# Shaping an antibody Fv against an OmpR/PhoB-type domain

The starting design is an antibody Fv modelled against loops and strands of an OmpR/PhoB-type domain-containing protein from Bacillales. All structures and binding effects here are computed predictions; none was measured.

Target: MYLDKDCYLDVSQEVLVKRGLRIHFSRIQFRILERLAQDICRPVSSEEIIAYAWGPHSLVSKDELYVYINRIRNRLEDNPKKPKYLLSVRGYGYILFQRVKDTDLLKKH

Starting design: VH: QVQLQESGPGLVKPSQTLSLTCSFSGFSLSDSLMGVGWIRQPSGKGLEWLAHIYKNDEKDYNPSLKSRLTISKDTSKNQVSLKITSVTAADTAVYFCARTVNPDDYFQSWGQGTLVTVSS VL: DIQMTQSTSSLSASVGDRVTITCRASQSISLDLNWYQQKPGKAVKLLIYWADYLESGVPSRFSGSGSGTDYTLTISSLQQEDFATYFCQQDFSDPWTFGQGTKLEIK

Here is the predicted structure of the unmutated complex.
Amino acid sequence: MYLDKDCYLDVSQEVLVKRGLRIHFSRIQFRILERLAQDICRPVSSEEIIAYAWGPHSLVSKDELYVYINRIRNRLEDNPKKPKYLLSVRGYGYILFQRVKDTDLLKKH
Amino acid sequence: QVQLQESGPGLVKPSQTLSLTCSFSGFSLSDSLMGVGWIRQPSGKGLEWLAHIYKNDEKDYNPSLKSRLTISKDTSKNQVSLKITSVTAADTAVYFCARTVNPDDYFQSWGQGTLVTVSS
Amino acid sequence: DIQMTQSTSSLSASVGDRVTITCRASQSISLDLNWYQQKPGKAVKLLIYWADYLESGVPSRFSGSGSGTDYTLTISSLQQEDFATYFCQQDFSDPWTFGQGTKLEIK
């Protein structure tokens, strides 16, 4: 799944390929990305993300999720202070964006 | 079609508060992907970004002007407002509102602009 | 703040010419560069976003390129309606900033 012209999320290998560099995530970090990617460009609630990444009965807080989101941003974003792919939806959850037009997506496979 | 229209007072006296309204159609701020920003252009000068608002009252301000700016929205009326306090002649400009699609921070659609003159 | 510099404030050209307008950022902006067209009495128009993506409805004679700090807007065959002022803008870092503009005039 392309997030940008030179940024590819490989779900089967659990890696991000960014500008030709392979970037690995922890198991939890990758599960967060995987859940967001299932609803790419659409908000996903914090509760749904936590349930997918840690399990449906987890007591993990929204504050702990925020720590993992920041760790993902530090690897994913060119400027983690102004994210372009992994954004917060205040009072709800998070969203993962693609910066690739539909016509470019049709050419990638 | 996405359309935006600015309205403002035309003339404002120094030290007063300038109030601007952006009325728009073809999108809604109830959509978490949409934002509205304000940009100004003093006569014969470049463009200066002022402020931005999204769903859930997430707001960004130009740091150099932040103490004087207030951005707000009325989602049910499809309106965004900007207030600038303590105006001077340096605030004389054409004021534009424009739509963004979050996280895209480029201004995809613009209004035609409204001239505001600060004169004693 | 990231300063955006358009070194040429005014260009003169004829219909049919190839025109290149440049924009330099004071630091790398990672392709977070947009181009706008401004005509008097008209709404500002987005031409190019993400350095080289053409906005819907913009003629194919417009193209963008560049990376890092150096970016260009190219008009491959200038038309009468292309005489306007062109601005670059970065959205990499707050505050979002614009170049000072390049006015394209009839020769």

Numbering is sequential along each chain, without an antibody scheme. Binder aspartates pair with target Lys5, Lys82, Lys84 and Arg99, while heavy-chain Leu33 and Pro103 rest against target Phe97. Each variant is built on the current lead, the best design so far, and compared with it.

## Variant 1

Light-chain Ser30 touches target Asp78, Tyr49 hydrogen-bonds to target Lys101, and Tyr53 lies against target Lys5 and Lys101. Is any binding penalty predicted from Ser30Thr + Tyr49Val + Tyr53Phe?

Yes, a penalty, so the starting design stays. No reliable pose emerges to show which substitution is responsible.

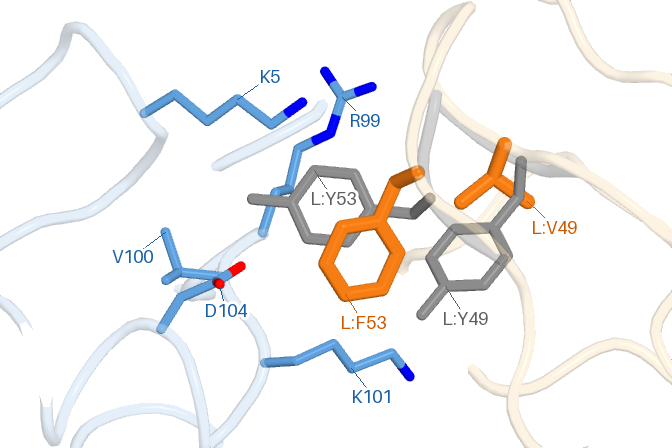
Light-chain Tyr53Phe and Tyr49Val are overlaid on the earlier pose, with old side chains gray, new ones orange, and target residues, including Lys5 and Lys101, blue. The close-ups each come from a single predicted structure, whose polar contacts are dashed; the description keeps to bonds found in a majority of the models.

## Variant 2

Heavy-chain Asn102, in CDR-H3, grazes target Leu87 and Phe97. If the current lead acquires Asn102Leu, which way does predicted binding move?

Upward, most likely, and the substitution is kept. Leucine settles against target Phe97, probably suiting this hydrophobic patch better than a polar amide does. The gain comes despite lost heavy-chain contacts with target Arg90 and Lys84.

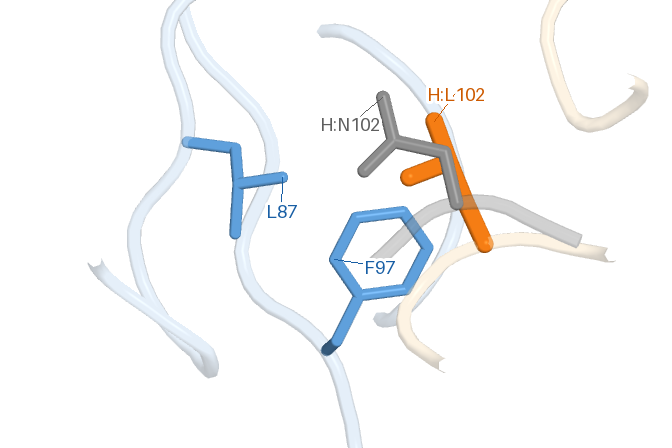
Heavy-chain Asn102Leu is shown with target Leu87 and Phe97.

## Variant 3

Heavy-chain Leu102 touches target Phe97, heavy-chain Asp105 pairs with target Lys84, and light-chain Ser30 meets target Asp78. What binding outcome is expected from heavy-chain Leu102Ile + Asp105Asn + light-chain Ser30Gln?

Likely severe impairment, and the set is dropped. The pose is too uncertain to interpret, though removing a negative charge beside target lysines may contribute.

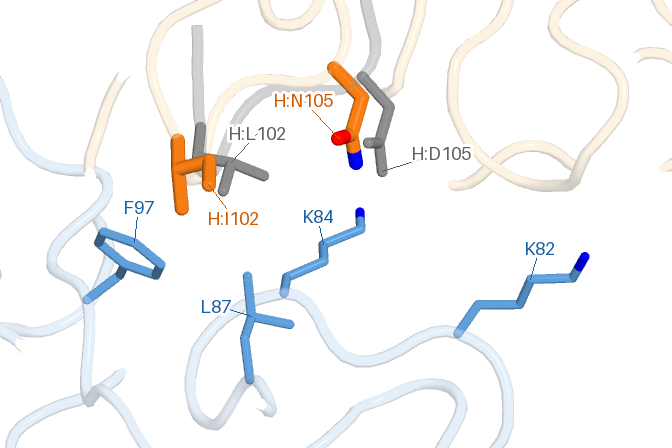
Heavy-chain Leu102Ile and Asp105Asn appear with target Lys82, Lys84, Leu87 and Phe97.

## Variant 4

Light-chain Trp96, in CDR-L3, leans on target Lys82. Is modelled binding stronger or weaker with Trp96Leu?

Much stronger, making this the current lead. Leucine hardly reaches Lys82, but heavy-chain Asp105 now presses against that lysine, giving up its salt bridge to target Lys84. Heavy-chain Glu58 and Pro103 regain contact with target Arg90 and Lys84, respectively. Removing the bulky ring may let neighbouring loops seat better.

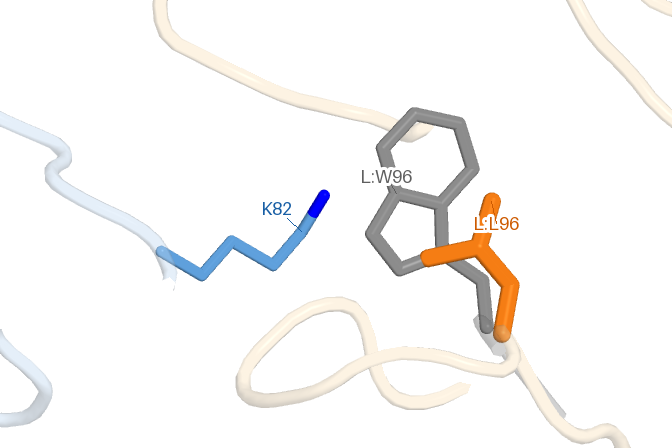
Light-chain Trp96Leu is drawn with target Lys82.

## Variant 5

Light-chain Tyr53, in CDR-L2, lies against target Lys5, Lys101 and Asp104, hydrogen-bonding to the last. What's the computed verdict on Tyr53Asp?

Unfavorable: weaker predicted binding, so tyrosine stays. Aspartate forms a salt bridge with target Lys5 and still touches Lys101, but loses target Asp104. The new charge pair apparently cannot replace the ring's broad contact and hydrogen bond.

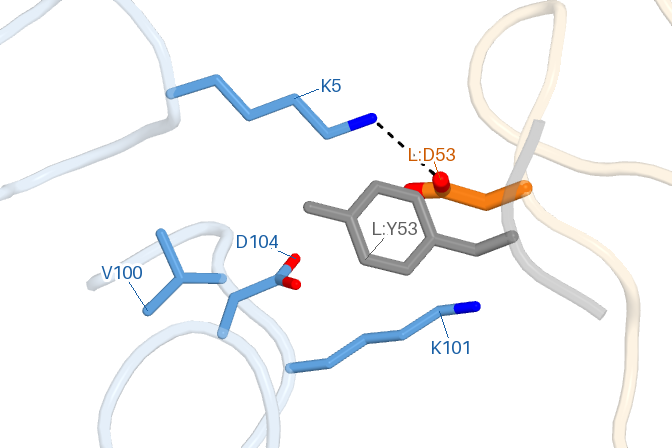
Light-chain Tyr53Asp appears with target Lys5, Lys101 and Asp104.

## Variant 6

Heavy-chain Asp105, in CDR-H3, forms a salt bridge with target Lys82. Does Asp105Thr carry any predicted binding penalty?

None to speak of, and no bonus either, so aspartate stays. Threonine touches and hydrogen-bonds to the same lysine, while light-chain Asp32 gains a salt bridge to target Lys84. These contacts may offset the lost charge.

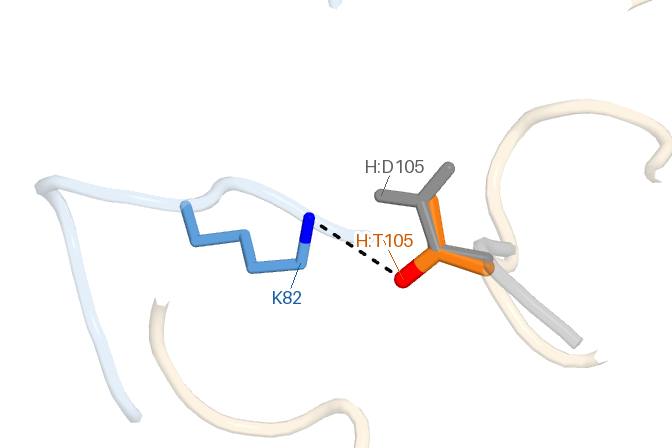
Heavy-chain Asp105Thr is shown with target Lys82.

## Variant 7

Heavy-chain Asp57 grazes target Arg90, heavy-chain Asp105 pairs with target Lys82, and light-chain Phe92 covers target Asp78 and Asn79. Where would predicted binding move with heavy-chain Asp57Asn + Asp105Asn + light-chain Phe92Leu?

Downward, most likely, and none is kept. Asn57 makes no stable contact, Asn105 hydrogen-bonds to target Lys82, and Leu92 retains phenylalanine's partners. Losing two negative charges against a basic surface is a plausible cause, though the smaller leucine could also matter.

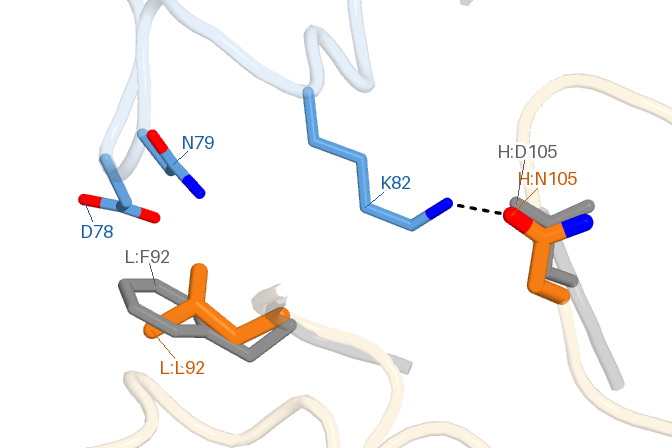
Light-chain Phe92Leu and heavy-chain Asp105Asn appear with target Asp78, Asn79 and Lys82.

## Variant 8

Heavy-chain Leu102 now rests on target Leu87, while heavy-chain Asp104 and light-chain Asp52 pair with target Arg99 and Lys5, respectively. What is expected of heavy-chain Leu102Ser + Asp104Ile + light-chain Asp52Glu?

Greatly impaired predicted binding, so the current lead stands. Ser102 scarcely reaches target Leu87, Ile104 trades the salt bridge for contact with target Phe97, and Glu52 keeps its pairing. Heavy-chain Leu33 and light-chain Tyr49 also lose their contacts. Lost hydrophobic packing and charge pairing may both contribute.

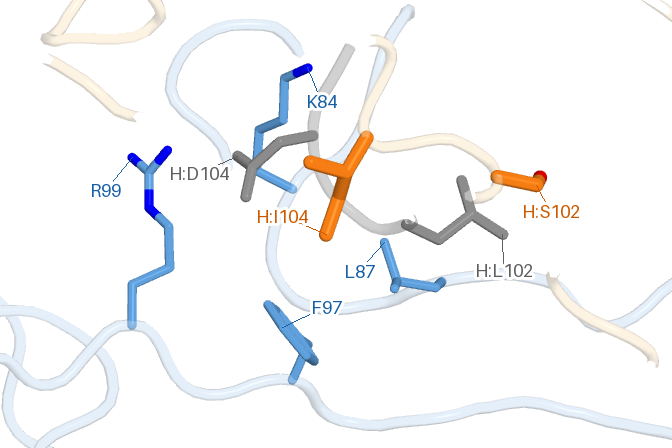
Heavy-chain Asp104Ile and Leu102Ser are drawn with target Leu87, Phe97 and Arg99.

## Variant 9

Light-chain Trp50, in CDR-L2, lies against target Arg99. Which word fits the predicted binding of Trp50Pro: stronger or weaker?

Weaker, by a wide margin, and tryptophan stays. Proline only brushes the arginine, although heavy-chain Asp104 gains a salt bridge to target Lys84. Proline probably lacks the necessary reach and may distort the loop.

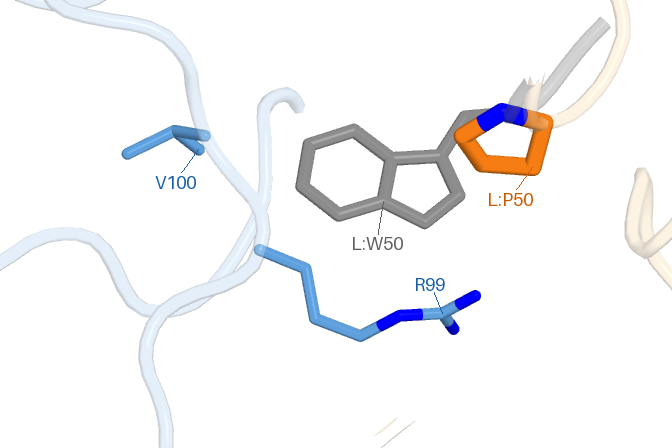
Light-chain Trp50Pro appears with target Arg99 and Val100.

## Variant 10

Heavy-chain Asn56 hydrogen-bonds to the backbone of target Arg90, a residue that heavy-chain Glu58 also touches. Light-chain Tyr53 spans target Lys5, Lys101 and Asp104. What's the verdict on heavy-chain Asn56Asp + Glu58Asp + light-chain Tyr53Ser?

Unfavorable: computed binding weakens, and the set is discarded. Both aspartates merely skim the arginine, and serine finds no lasting partner. Reach seems to matter more here than added charge, though the effects cannot be separated.

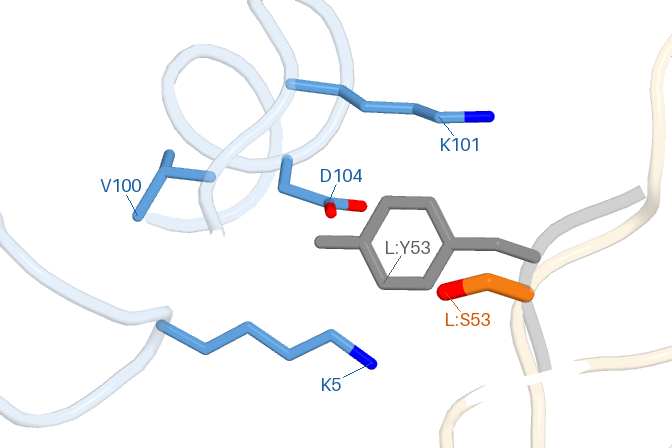
Light-chain Tyr53Ser is shown with target Lys5, Lys101 and Asp104.

## Variant 11

Heavy-chain Pro103, in CDR-H3, nestles among target Lys84, Leu87 and Phe97, while light-chain Tyr49 and Tyr53 both meet target Lys101. Is any binding penalty expected from heavy-chain Pro103Tyr + light-chain Tyr49Val + Tyr53Ser?

Yes, a large one, so nothing carries forward. The binder shifts, leaving Tyr103 grazing target Ser88, Val89 and Arg90. Val49 loses steady contact, and Ser53 hardly reaches target Lys101. Tyrosine may be too bulky for proline's niche, with the missing light-chain rings adding to the cost.

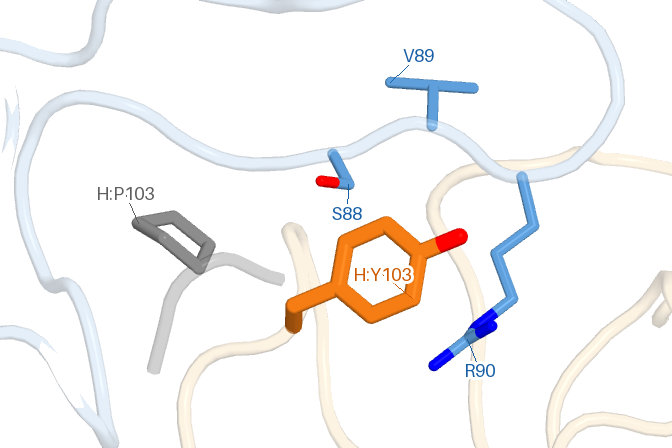
Heavy-chain Pro103Tyr appears with target Ser88, Val89 and Arg90, the old binder overlaid on the new pose.

## Variant 12

Light-chain Asp94, in CDR-L3, forms a salt bridge with target Lys82. If the current lead takes on Asp94Leu, where does modelled binding go?

Most likely down, so aspartate stays. Leucine still touches the lysine but cannot balance its charge. That loss seems to outweigh new polar contacts from heavy-chain Asp104 and light-chain Asp91.

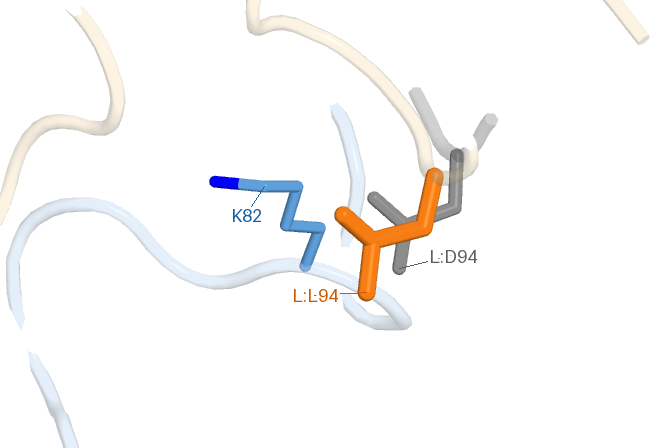
Light-chain Asp94Leu is drawn with target Lys82.

## Variant 13

Light-chain Asp52, in CDR-L2, pairs with target Lys5. How is Asp52Ser expected to bind relative to the current lead?

Likely comparably, and it is not adopted. Serine makes only glancing contact with the lysine. The salt bridge apparently adds little, perhaps because water competes for both charges.

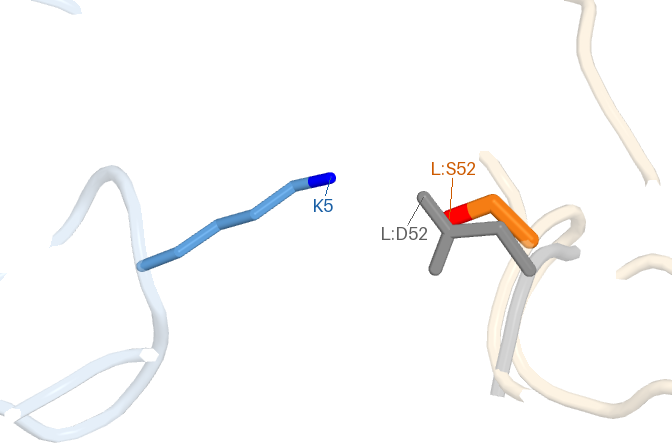
Light-chain Asp52Ser appears with target Lys5.

## Variant 14

Light-chain Tyr49, a framework residue, rests against target Lys101 and hydrogen-bonds to it. Does Tyr49Asp make predicted binding stronger or weaker?

Weaker, so tyrosine remains. Aspartate forms a salt bridge with that lysine, but light-chain Tyr53 loses its hold on target Lys5 and Asp104. The Tyr49 ring may help position its neighbour.

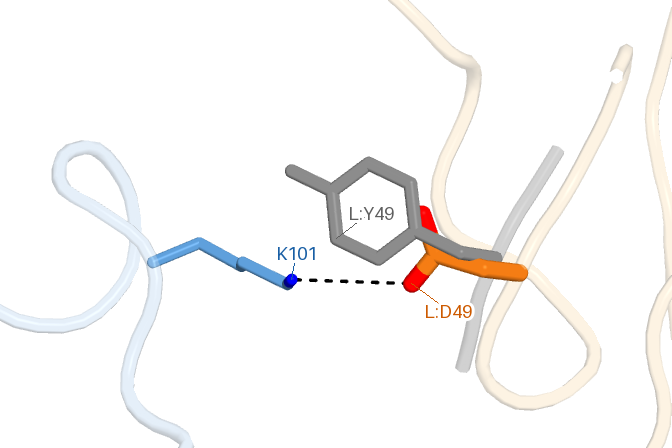
Light-chain Tyr49Asp is shown with target Lys101.

## Variant 15

Heavy-chain Ser32, in CDR-H1, grazes target Pro43, while heavy-chain Lys55 and light-chain Leu31 have no stable target partner. What's the verdict on heavy-chain Ser32Leu + Lys55Tyr + light-chain Leu31Asn?

Favorable: stronger predicted binding, and all three join the current lead. Leu32 settles onto target Pro43, Tyr55 brushes target Ser88 and Val89, and Asn31 remains unengaged. Heavy-chain Glu58 gains a salt bridge to target Arg90 and heavy-chain Pro103 a backbone hydrogen bond to target Lys84, while light-chain Tyr49 loses its hydrogen bond. Added hydrophobic contact may help, but no single substitution can be credited.

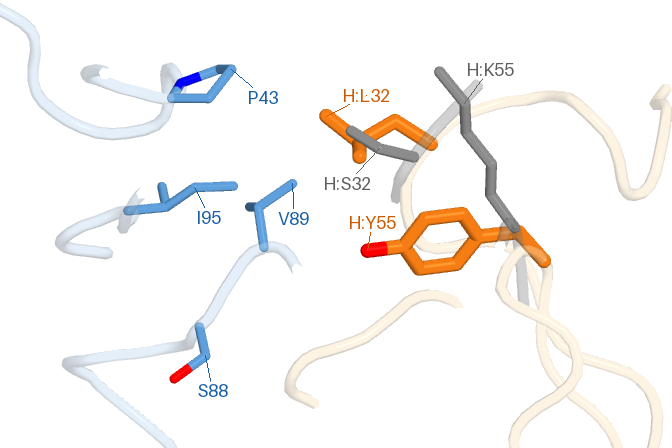
Heavy-chain Ser32Leu and Lys55Tyr appear with target Pro43, Ser88, Val89 and Ile95.

## Variant 16

Heavy-chain Pro103 contacts target Lys84, Leu87 and Phe97. Light-chain Asp52 pairs with target Lys5, and light-chain Phe92 covers target Asp78 and Asn79. Is there any computed binding penalty from heavy-chain Pro103Trp + light-chain Asp52Glu + Phe92Trp?

Yes, a steep one, and the current lead holds. Without a trustworthy pose the cause is unclear, though a large ring replacing proline again suggests crowding.

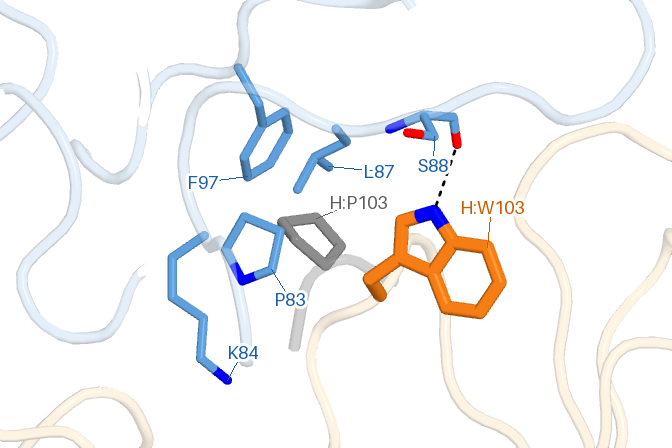
Heavy-chain Pro103Trp is drawn with target Lys84, Leu87 and Phe97.

## Variant 17

Heavy-chain Glu58, in CDR-H2, forms a salt bridge with target Arg90. Which way would Glu58Trp move predicted binding?

Probably nowhere; it stays about flat, and glutamate is retained. Tryptophan finds no steady contact, and heavy-chain Pro103 loses its backbone hydrogen bond to target Lys84. Neither that bond nor the salt bridge appears essential.

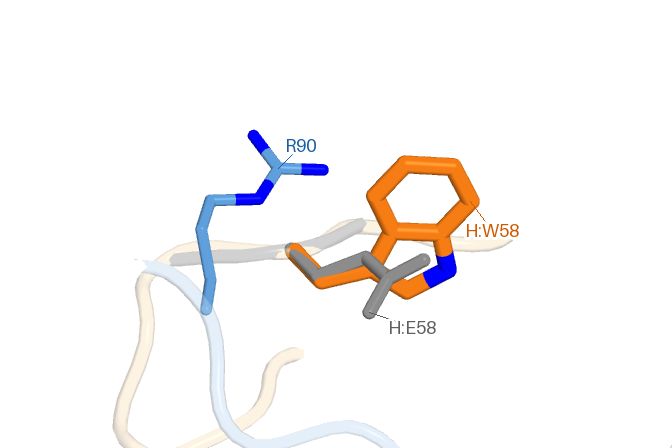
Heavy-chain Glu58Trp appears with target Arg90.

## Variant 18

Light-chain Trp50 now lies against target Arg99 and Val100. What binding outcome is expected from Trp50Met?

Likely comparable to the current lead, which keeps its place. Methionine maintains contact with the arginine, and heavy-chain Asp104 gains a salt bridge to target Lys84. Unlike proline, a long, flexible side chain can apparently stand in for the ring.

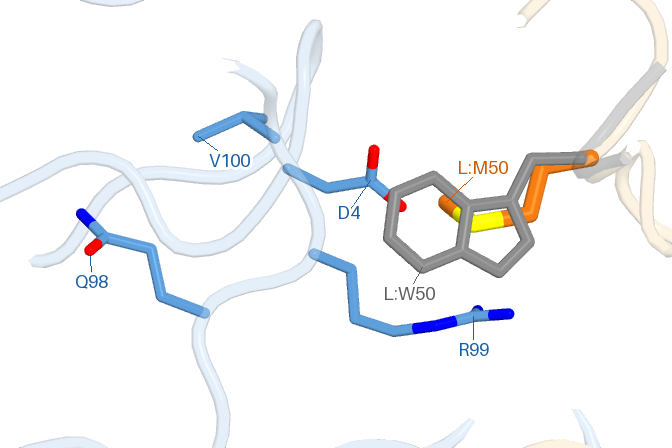
Light-chain Trp50Met is shown with target Arg99 and Val100.

## What does this target want from a binder?

The best design overall carries heavy-chain Ser32Leu + Lys55Tyr + Asn102Leu and light-chain Leu31Asn + Trp96Leu. Its predicted binding is far better than the starting design's, and its interface is confidently modelled.

Final design: VH: QVQLQESGPGLVKPSQTLSLTCSFSGFSLSDLLMGVGWIRQPSGKGLEWLAHIYYNDEKDYNPSLKSRLTISKDTSKNQVSLKITSVTAADTAVYFCARTVLPDDYFQSWGQGTLVTVSS VL: DIQMTQSTSSLSASVGDRVTITCRASQSISNDLNWYQQKPGKAVKLLIYWADYLESGVPSRFSGSGSGTDYTLTISSLQQEDFATYFCQQDFSDPLTFGQGTKLEIK

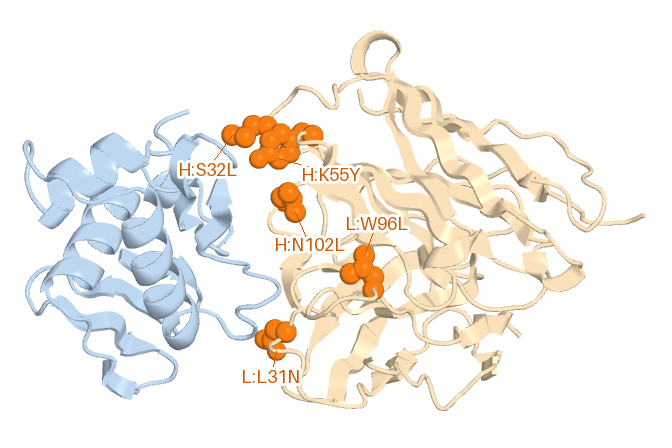
The final complex shows the target in pale blue and the binder in pale orange, with side chains that differ from the start as orange spheres.

The predictions favor compact hydrophobic side chains over target Leu87 and Phe97, supplied by heavy-chain Leu33, Leu102 and Pro103. Heavy-chain Leu32 on target Pro43 may add to this. Beside target Lys82, they prefer leucine to tryptophan at light-chain 96 and aspartate to leucine at light-chain 94, while heavy-chain 105 accepts aspartate or threonine.

Around target Lys101, they favor tyrosines at light-chain 49 and 53, and against target Arg99, a large side chain at light-chain 50. Heavy-chain Asp104 and light-chain Asp32 also pair with that arginine, light-chain Asp91 pairs with target Lys84, and light-chain Phe92 covers target Asp78 and Asn79, though none of these four is tested alone. The salt bridges from light-chain Asp52 and heavy-chain Glu58 each look dispensable.

The predictions argue against proline at light-chain 50 and against trading either tyrosine for aspartate, even when a salt bridge results. On the evidence of combined substitutions only, they also discourage large rings at heavy-chain 103.